# Replacements in a minibinder against a Flavobacteriales immunity protein

The target is the Immunity protein 35 domain-containing protein from Flavobacteriales.

Target sequence: MHTKEQARAKMQRFVDYQNNLIVWNGRGEPDVVIYDHLTEDHPFGWVFYWQVKNIKEDFSNFLAGNGPIIIERDTLNVYKMMTAISTEENIELYKKDKNKLLQLEEDQDGFFDPVNT

Starting binder sequence: PRIRVIKERPEEAEREAERIARERPPLAEAVMEVGGIRYYMLAYPDPETGRVDEVVVVTSSDDERLIRELANSFADLLR

Modelled complex:
């Protein structure tokens, strides 16, 4: 029902929100981007990867815990993957029981976990 | 990918990572530091696909969750 462009637009807003968090947490300059060359197209929707644009050679600016984002084709609902398991394991978990993944909602103030708000 | 953890004292971890890399050259290497602890990362490809299918982590850390998070994030970077 939805297009990749609609999903990417939502993903871009997620990344913009993450960049705002980085700035106020004092972690450096906001430079988190979507890695478009890694974007996956699945029957259920899209998997987006995101990371600092220019990773330093000493990895001092490398993000950890930045799980890939699933955006559903039919709803544009947003699920964040767990980084303690692989992307492939996250996709199988999503297909089997997506309630185990963190679902995020978007409002005018950003993205939030509606279960723990 | 599969994550293999090799626990070493801080003063030996670099030497062990270098020995492993010499014996079995990785696709990519990284050294990450979190909370004053170093994590030496070695990524190895699936010979059929070229995608990372194993990450070896040499570290003194006992933080298994953080080790997995770092290794999976490193592997995703190399997809």
């Amino acid at each position: 029902m939805h297009t990749k462009e609609q999903a990417r637009a939502k993903m871009q807003r997620f990344v913009d929100y993450q960049n705002n968090l980085i700035v106020w947490n004092g972690r450096g300059e906001p430079d988190v981007v979507i890695y478009d060359h890694l974007t996956e197209d699945h029957p259920f929707g899209w998997v987006f990867y995101w990371q600092v644009k220019n990773i330093k050679e000493d990895f001092s600016n490398f993000l950890a815990g930045n799980g890939p984002i699933i955006i559903e084709r039919d709803t544009l609902n947003v699920y964040k993957m767990m980084t303690a398991i692989s992307t492939e394991e996250n996709i199988e978990l999503y297909k089997k029981d997506k309630n185990k993944l963190l679902q995020l909602e978007e409002d005018q103030d950003g993205f939030f976990d509606p279960v723990n708000t | 990918p599969r994550i293999r953890v090799i626990k070493e004292r801080p003063e030996e971890a670099e030497r062990e990572a270098e020995r492993i890399a010499r014996e079995r050259p990785p696709l990519a290497e990284a050294v990450m530091e979190v909370g004053g602890i170093r994590y030496y990362m070695l990524a190895y490809p699936d010979p059929e696909t070229g995608r990372v299918d194993e990450v070896v982590v040499v570290t003194s850390s006992d933080d298994e969750r953080l080790i997995r998070e770092l290794a999976n994030s490193f592997a995703d970077l190399l997809r």

All structures and binding outcomes here are computational predictions, and none has been measured.

## 1. R to K at position 79

With R to K at position 79, the binder is predicted to prove inferior to its parent, the best design so far (here the starting one). The binder's terminal R79 forms salt bridges with target E40 and E88, and both packs against and hydrogen-bonds to target Y49. The mutant has no reliable pose. Lysine keeps the charge, so arginine's broad guanidinium group probably matters too.

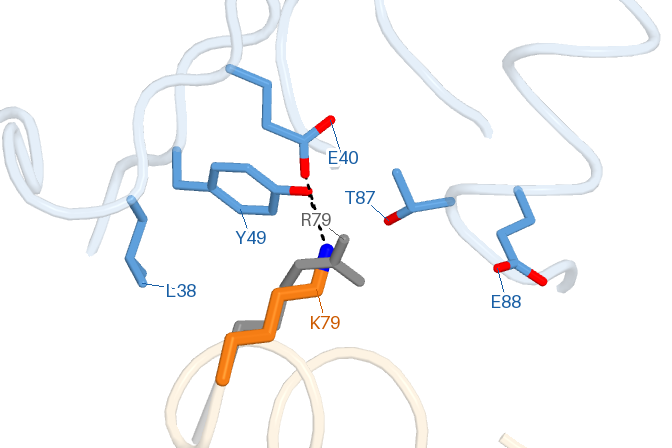
R to K at position 79, with the old side chain gray, the new one orange, and target L38, E40, Y49, T87 and E88 blue. These views use one predicted model apiece and draw its polar contacts as dashes; the discussion ignores those that don't recur across predictions.

## 2. D to M at position 76, R to F at position 79

This mutant is predicted to underperform the parent by a wide margin. Binder D76, in helix 2, rests on target Y49 and hydrogen-bonds to target T87. The mutant cannot be placed confidently. Hydrophobic side chains presumably forfeit the polar bonds at both positions, although their effects cannot be separated.

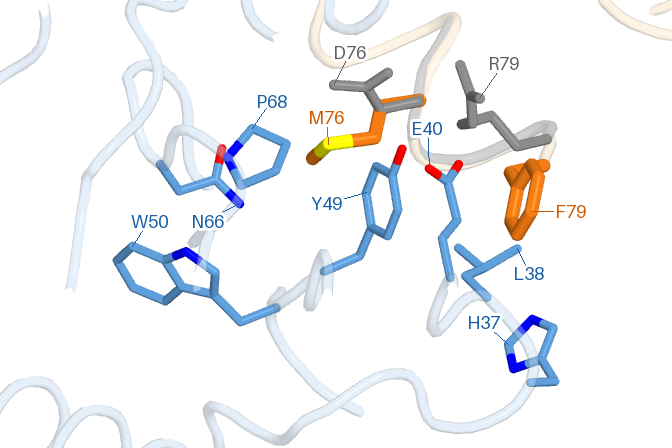
D to M at position 76 and R to F at position 79, laid onto the parent's pose near target E40, Y49, N66 and P68.

## 3. L to K at position 70, R to H at position 79

Relative to the parent, these replacements sharply lower predicted affinity. Binder L70, in helix 2, only grazes target A64. No dependable pose emerges. Histidine, short and mostly neutral, seems unlikely to sustain the salt bridges of R79, but either replacement could contribute.

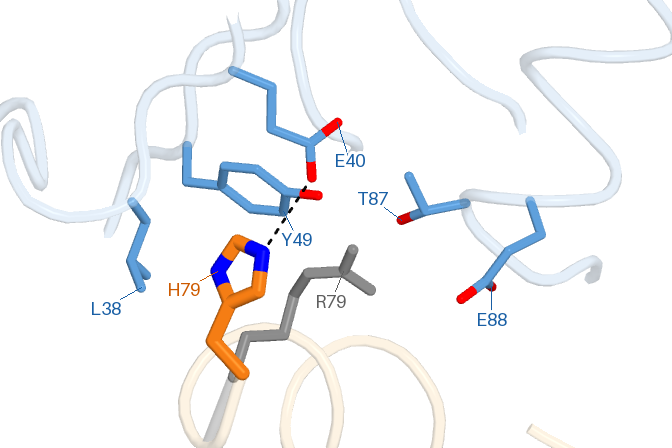
R to H at position 79, with target E40, Y49 and E88.

## 4. P to A at position 1, F to I at position 74

The change badly hurts predicted binding. Binder P1 lies at the fringe of target S86, while F74, in helix 2, packs against target F59. Losing that aromatic pairing is a plausible cause, but the mutant's placement is uncertain and neither replacement is tested alone.

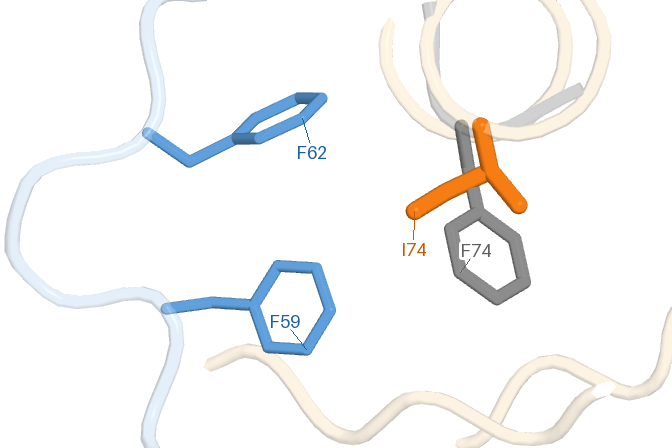
F to I at position 74, with target F59 and F62.

## 5. R to E at position 68, E to D at position 69

Computed affinity shows a steep decline from the parent. In helix 2, binder R68 lies against target A84, and E69 against target T83 and A84. The mutant has no trustworthy pose. Shorter side chains may cover this loop less well, and the added negative charge may suit the acidic site poorly.

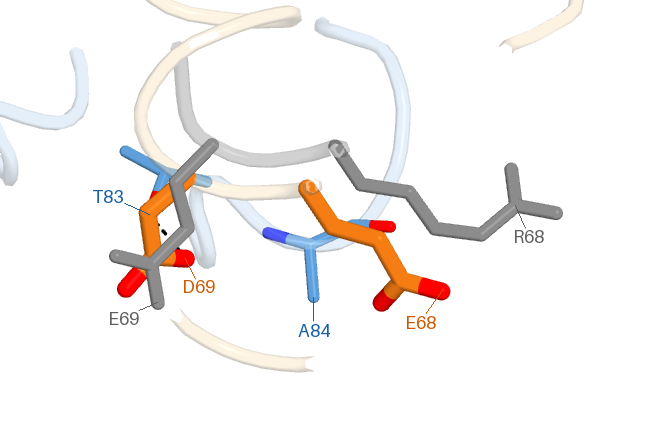
R to E at position 68 and E to D at position 69, with target T83 and A84.

## 6. A to N at position 30

Predicted affinity after this replacement turns out far lower. Binder A30, in strand 2, sets its methyl group against target F59. The larger, polar asparagine probably fits poorly beside that ring, though there is no reliable pose to confirm it. The starting design remains the parent.

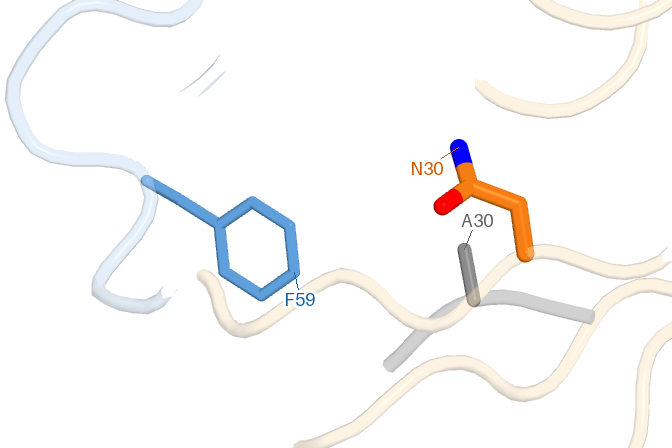
A to N at position 30, with target F59.

## 7. D to N at position 76

With this replacement installed, the binder is expected to prove superior. Like the aspartate, N76 packs against target Y49 and hydrogen-bonds to target T87, and binder S73 gains a hydrogen bond to target N66. The amide preserves shape while removing a negative charge, which may ease repulsion from target E40 and E88. This mutant becomes the parent.

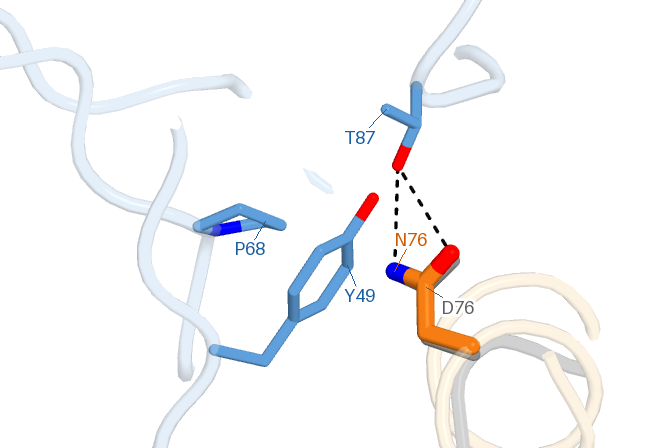
D to N at position 76, with target Y49, P68 and T87.

## 8. R to K at position 65, S to R at position 73

The mutant falls far short of the parent in predicted binding. In helix 2, binder R65 rests on target A84, while S73 sits against target F62 and hydrogen-bonds to target N66. The new contacts are unresolved. Arginine may be too bulky for the serine's space, though K65 could share the blame.

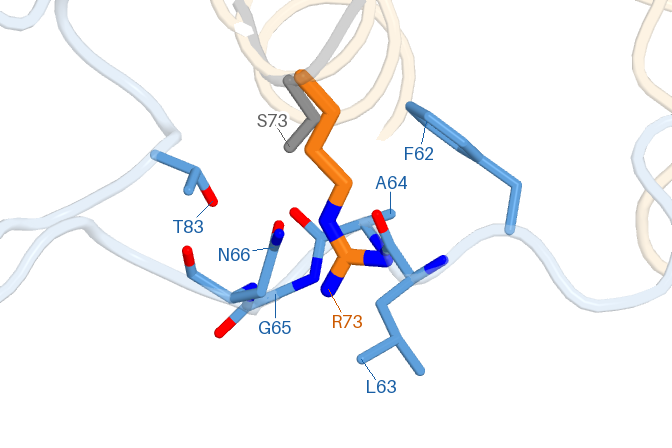
S to R at position 73, laid onto the parent's pose near target F62 to N66 and T83.

## 9. M to V at position 32, F to I at position 74

Against the parent baseline, this pair greatly lowers modelled affinity. Binder M32, in strand 2, packs against target F59 and F62, whereas F74 in this parent only brushes F62. No convincing pose is found. The smaller, branched side chains may fail to reach the target's rings.

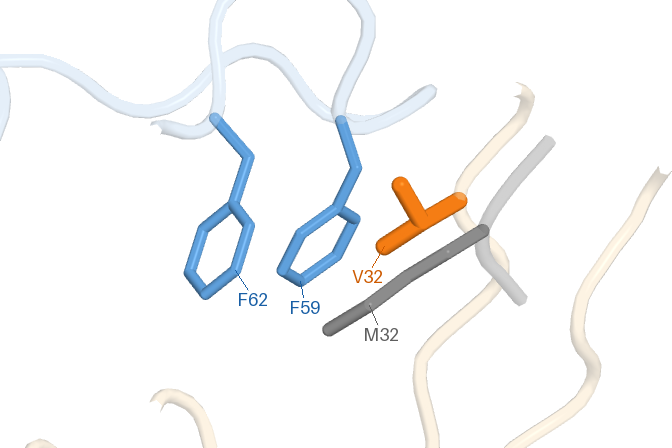
M to V at position 32, with target F59 and F62.

## 10. R to Y at position 79

This change severely hurts predicted binding. The parent's R79 engages target E40, Y49 and E88 and also lies against T87. The mutant cannot be positioned reliably. An aromatic ring apparently cannot make up for the salt bridges, even beside target Y49.

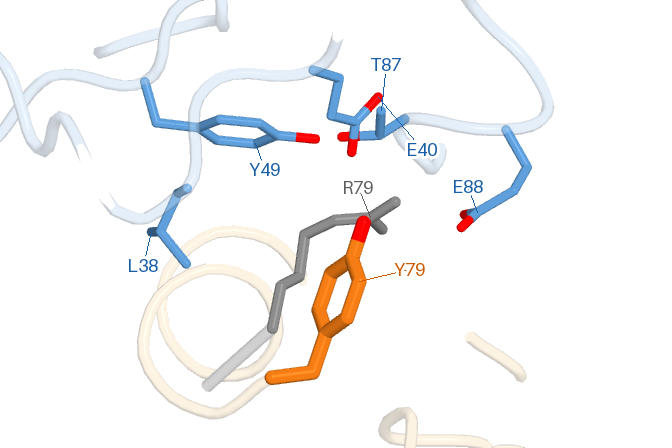
R to Y at position 79, laid onto the parent's pose near target E40, Y49, T87 and E88.

## 11. L to F at position 70, R to Q at position 79

Predicted affinity registers a large decline from the parent, in which binder L70 packs against target A64. The mutant's pose is uncertain. Glutamine can hydrogen-bond but lacks the charge to pair with the target glutamates, and phenylalanine may also crowd A64.

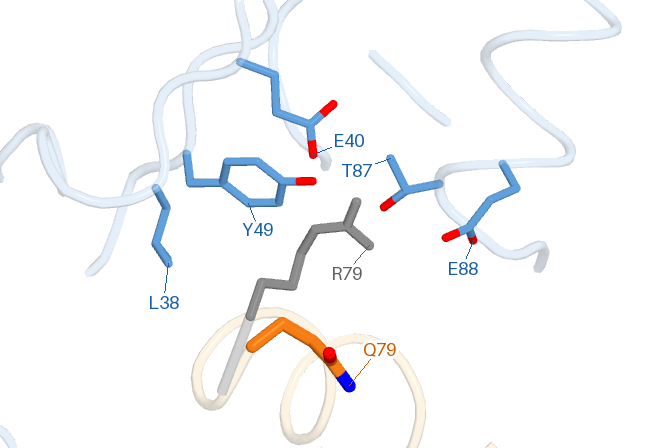
R to Q at position 79, with target E40, Y49 and E88.

## 12. M to V at position 32, R to N at position 79

Computed affinity comes out much lower, and no credible pose results. The replacements shorten both the binder side chain lying on target F59 and F62 and the one bridging target E40 and E88. Either loss could account for the drop.

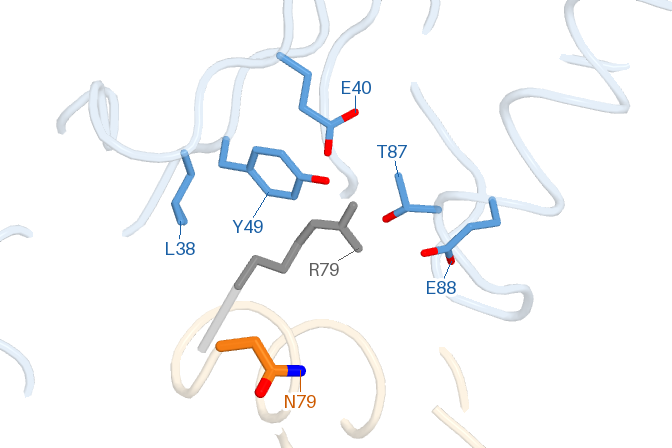
R to N at position 79, with target E40, Y49 and E88.

## 13. L to K at position 70

With this replacement alone, the binder is predicted to be inferior. K70 packs against target A64 as leucine does, and binder S73 gains a hydrogen bond to the backbone of target L63. The contacts therefore do not explain the loss, although partly burying a charge may be costly. Mutant 7 remains the parent.

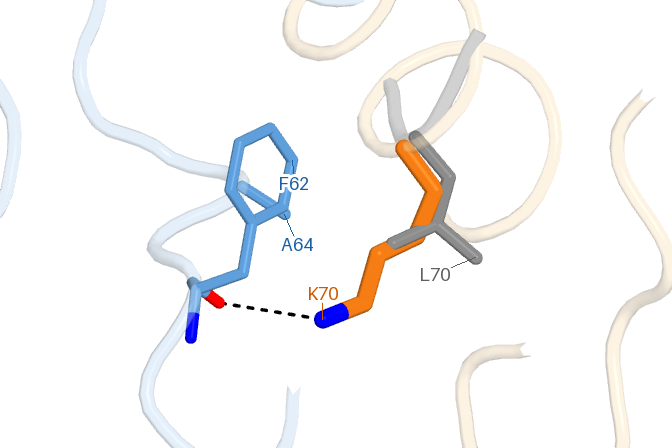
L to K at position 70, with target F62 and A64.

## 14. V to I at position 31, M to K at position 32

This mutant outperforms the parent in predicted binding. Binder position 31 stays peripheral, skimming target D58 and S60 instead of D58 and F59. K32 gives up methionine's packing on target F59 but still lies against F62, and it hydrogen-bonds to the backbone of target S60 and F62.

Elsewhere, binder M41 now meets target F62, and binder S73 adds packing against target A64 and a hydrogen bond to the backbone of target G65. Binder A30 loses its packing against target F59. Lysine plausibly suits this loop because its long chain covers a ring while its amine reaches backbone carbonyls, but its effect is not isolated. Both replacements are carried forward.

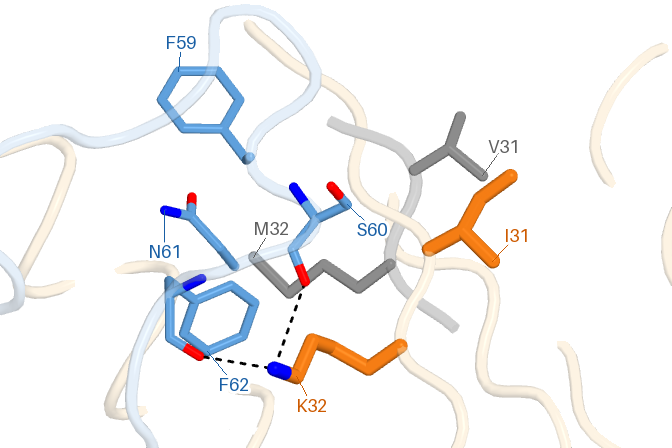
V to I at position 31 and M to K at position 32, with target F59, S60, N61 and F62.

## 15. E to K at position 29, R to Y at position 65

Relative to the parent, these replacements raise predicted affinity. Binder position 29, in strand 2, only grazes target D58 and F59 before and after. Y65 takes over arginine's packing against target A84, and binder E69 gains a hydrogen bond to target T83. A positive charge near D58 or a flat ring on A84 could each help. The double mutant becomes the parent.

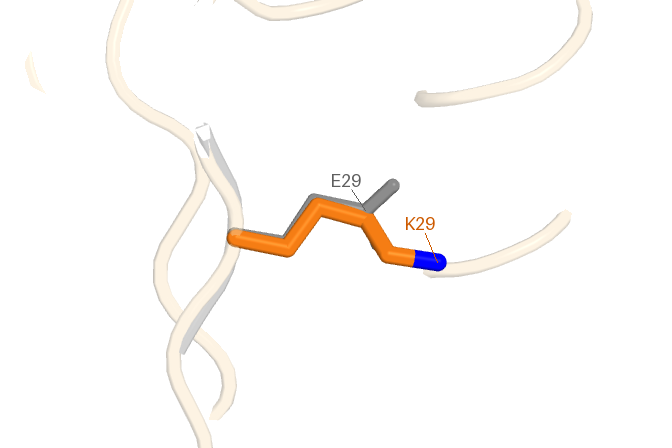
E to K at position 29, with no target residue close enough to be drawn.

## 16. R to K at position 79

In this parent, the change again hurts predicted binding. K79 retains packing against target Y49 and the salt bridge to E88, but loses the E40 salt bridge, the Y49 hydrogen bond and the T87 packing. A single amine apparently cannot span the partners that guanidinium does, and R79 stays.

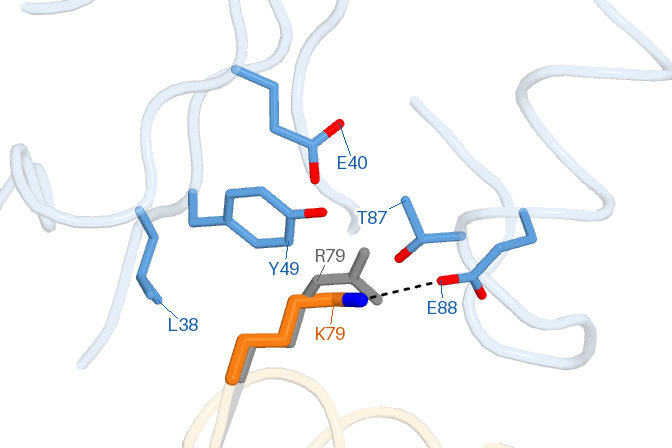
R to K at position 79, with target E40, Y49, T87 and E88.

## 17. L to Y at position 77

Modelled affinity declines from the parent. Binder L77, in helix 2, nestles among target Y35, I55, F59 and F62, and tyrosine keeps all but F59. Binder K32 and M41 also stop packing against target F62, as does N72 against target T83.

In exchange, binder K32 and N72 gain hydrogen bonds to the backbone of target F59 and I85, respectively, and binder L70 packs against target A64. The larger ring seems to unsettle the hydrophobic cluster, and leucine is retained.

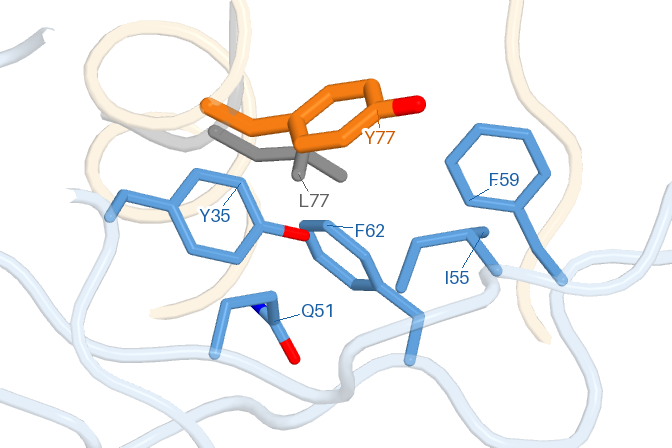
L to Y at position 77, with target Y35, Q51, I55, F59 and F62.

## 18. I to L at position 31, K to V at position 32

Predicted affinity turns out far lower. Binder position 31 remains marginal, near target D58 and F59. V32 loses lysine's hydrogen bonds to the backbone of target S60 and F62 and scarcely reaches F59 or F62. Binder M41 and F74 lose their packing against target F62, and S73 against target A64. Valine's short, nonpolar side chain is the likelier cause, since every mutant carrying V32 fares much worse, but it is never tested alone.

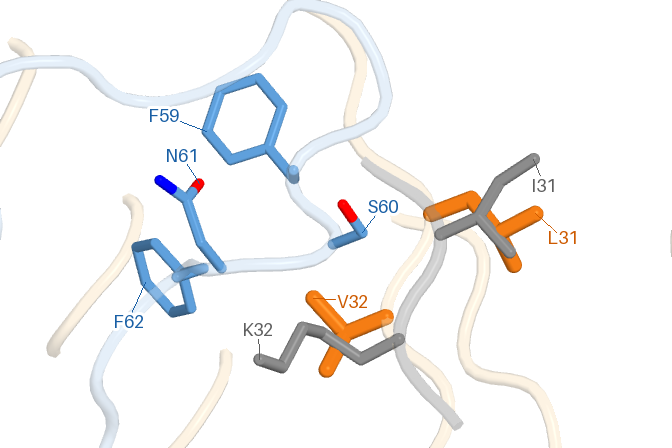
I to L at position 31 and K to V at position 32, with target F59, S60, N61 and F62.

## The resulting design and the target's preferences

Mutant 15 is the best overall, with a confidently modelled interface and far better predicted binding than the start. It carries the new residues K29, I31, K32, Y65 and N76.

Final binder sequence: PRIRVIKERPEEAEREAERIARERPPLAKAIKEVGGIRYYMLAYPDPETGRVDEVVVVTSSDDEYLIRELANSFANLLR

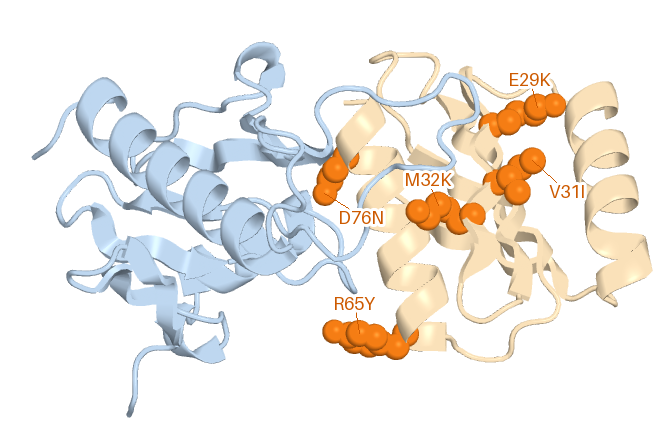
The whole final complex, with the target pale blue, the binder pale orange and side chains that differ from the start as orange spheres.

The predictions favor arginine at binder position 79, where it links target E40, Y49 and E88. Binder R51 also pairs with E88, and a neutral amide at position 76 suits target Y49 and T87.

Around target F59 and F62, they favor a small residue at binder position 30 and leucine over tyrosine at 77, supported by the hydrophobic M41, F74 and L78. Paired replacements suggest a long hydrogen-bond donor at 32 and a small polar residue at 73. Binder Y65, R68, E69 and N72 cover target T83 and A84.

The predictions disfavor replacing R79, even with lysine, and placing asparagine at 30 or lysine at 70. With less certainty, because these come only in pairs, they also disfavor valine at 32, arginine at 73, isoleucine at 74 and shorter acidic side chains at 68 and 69.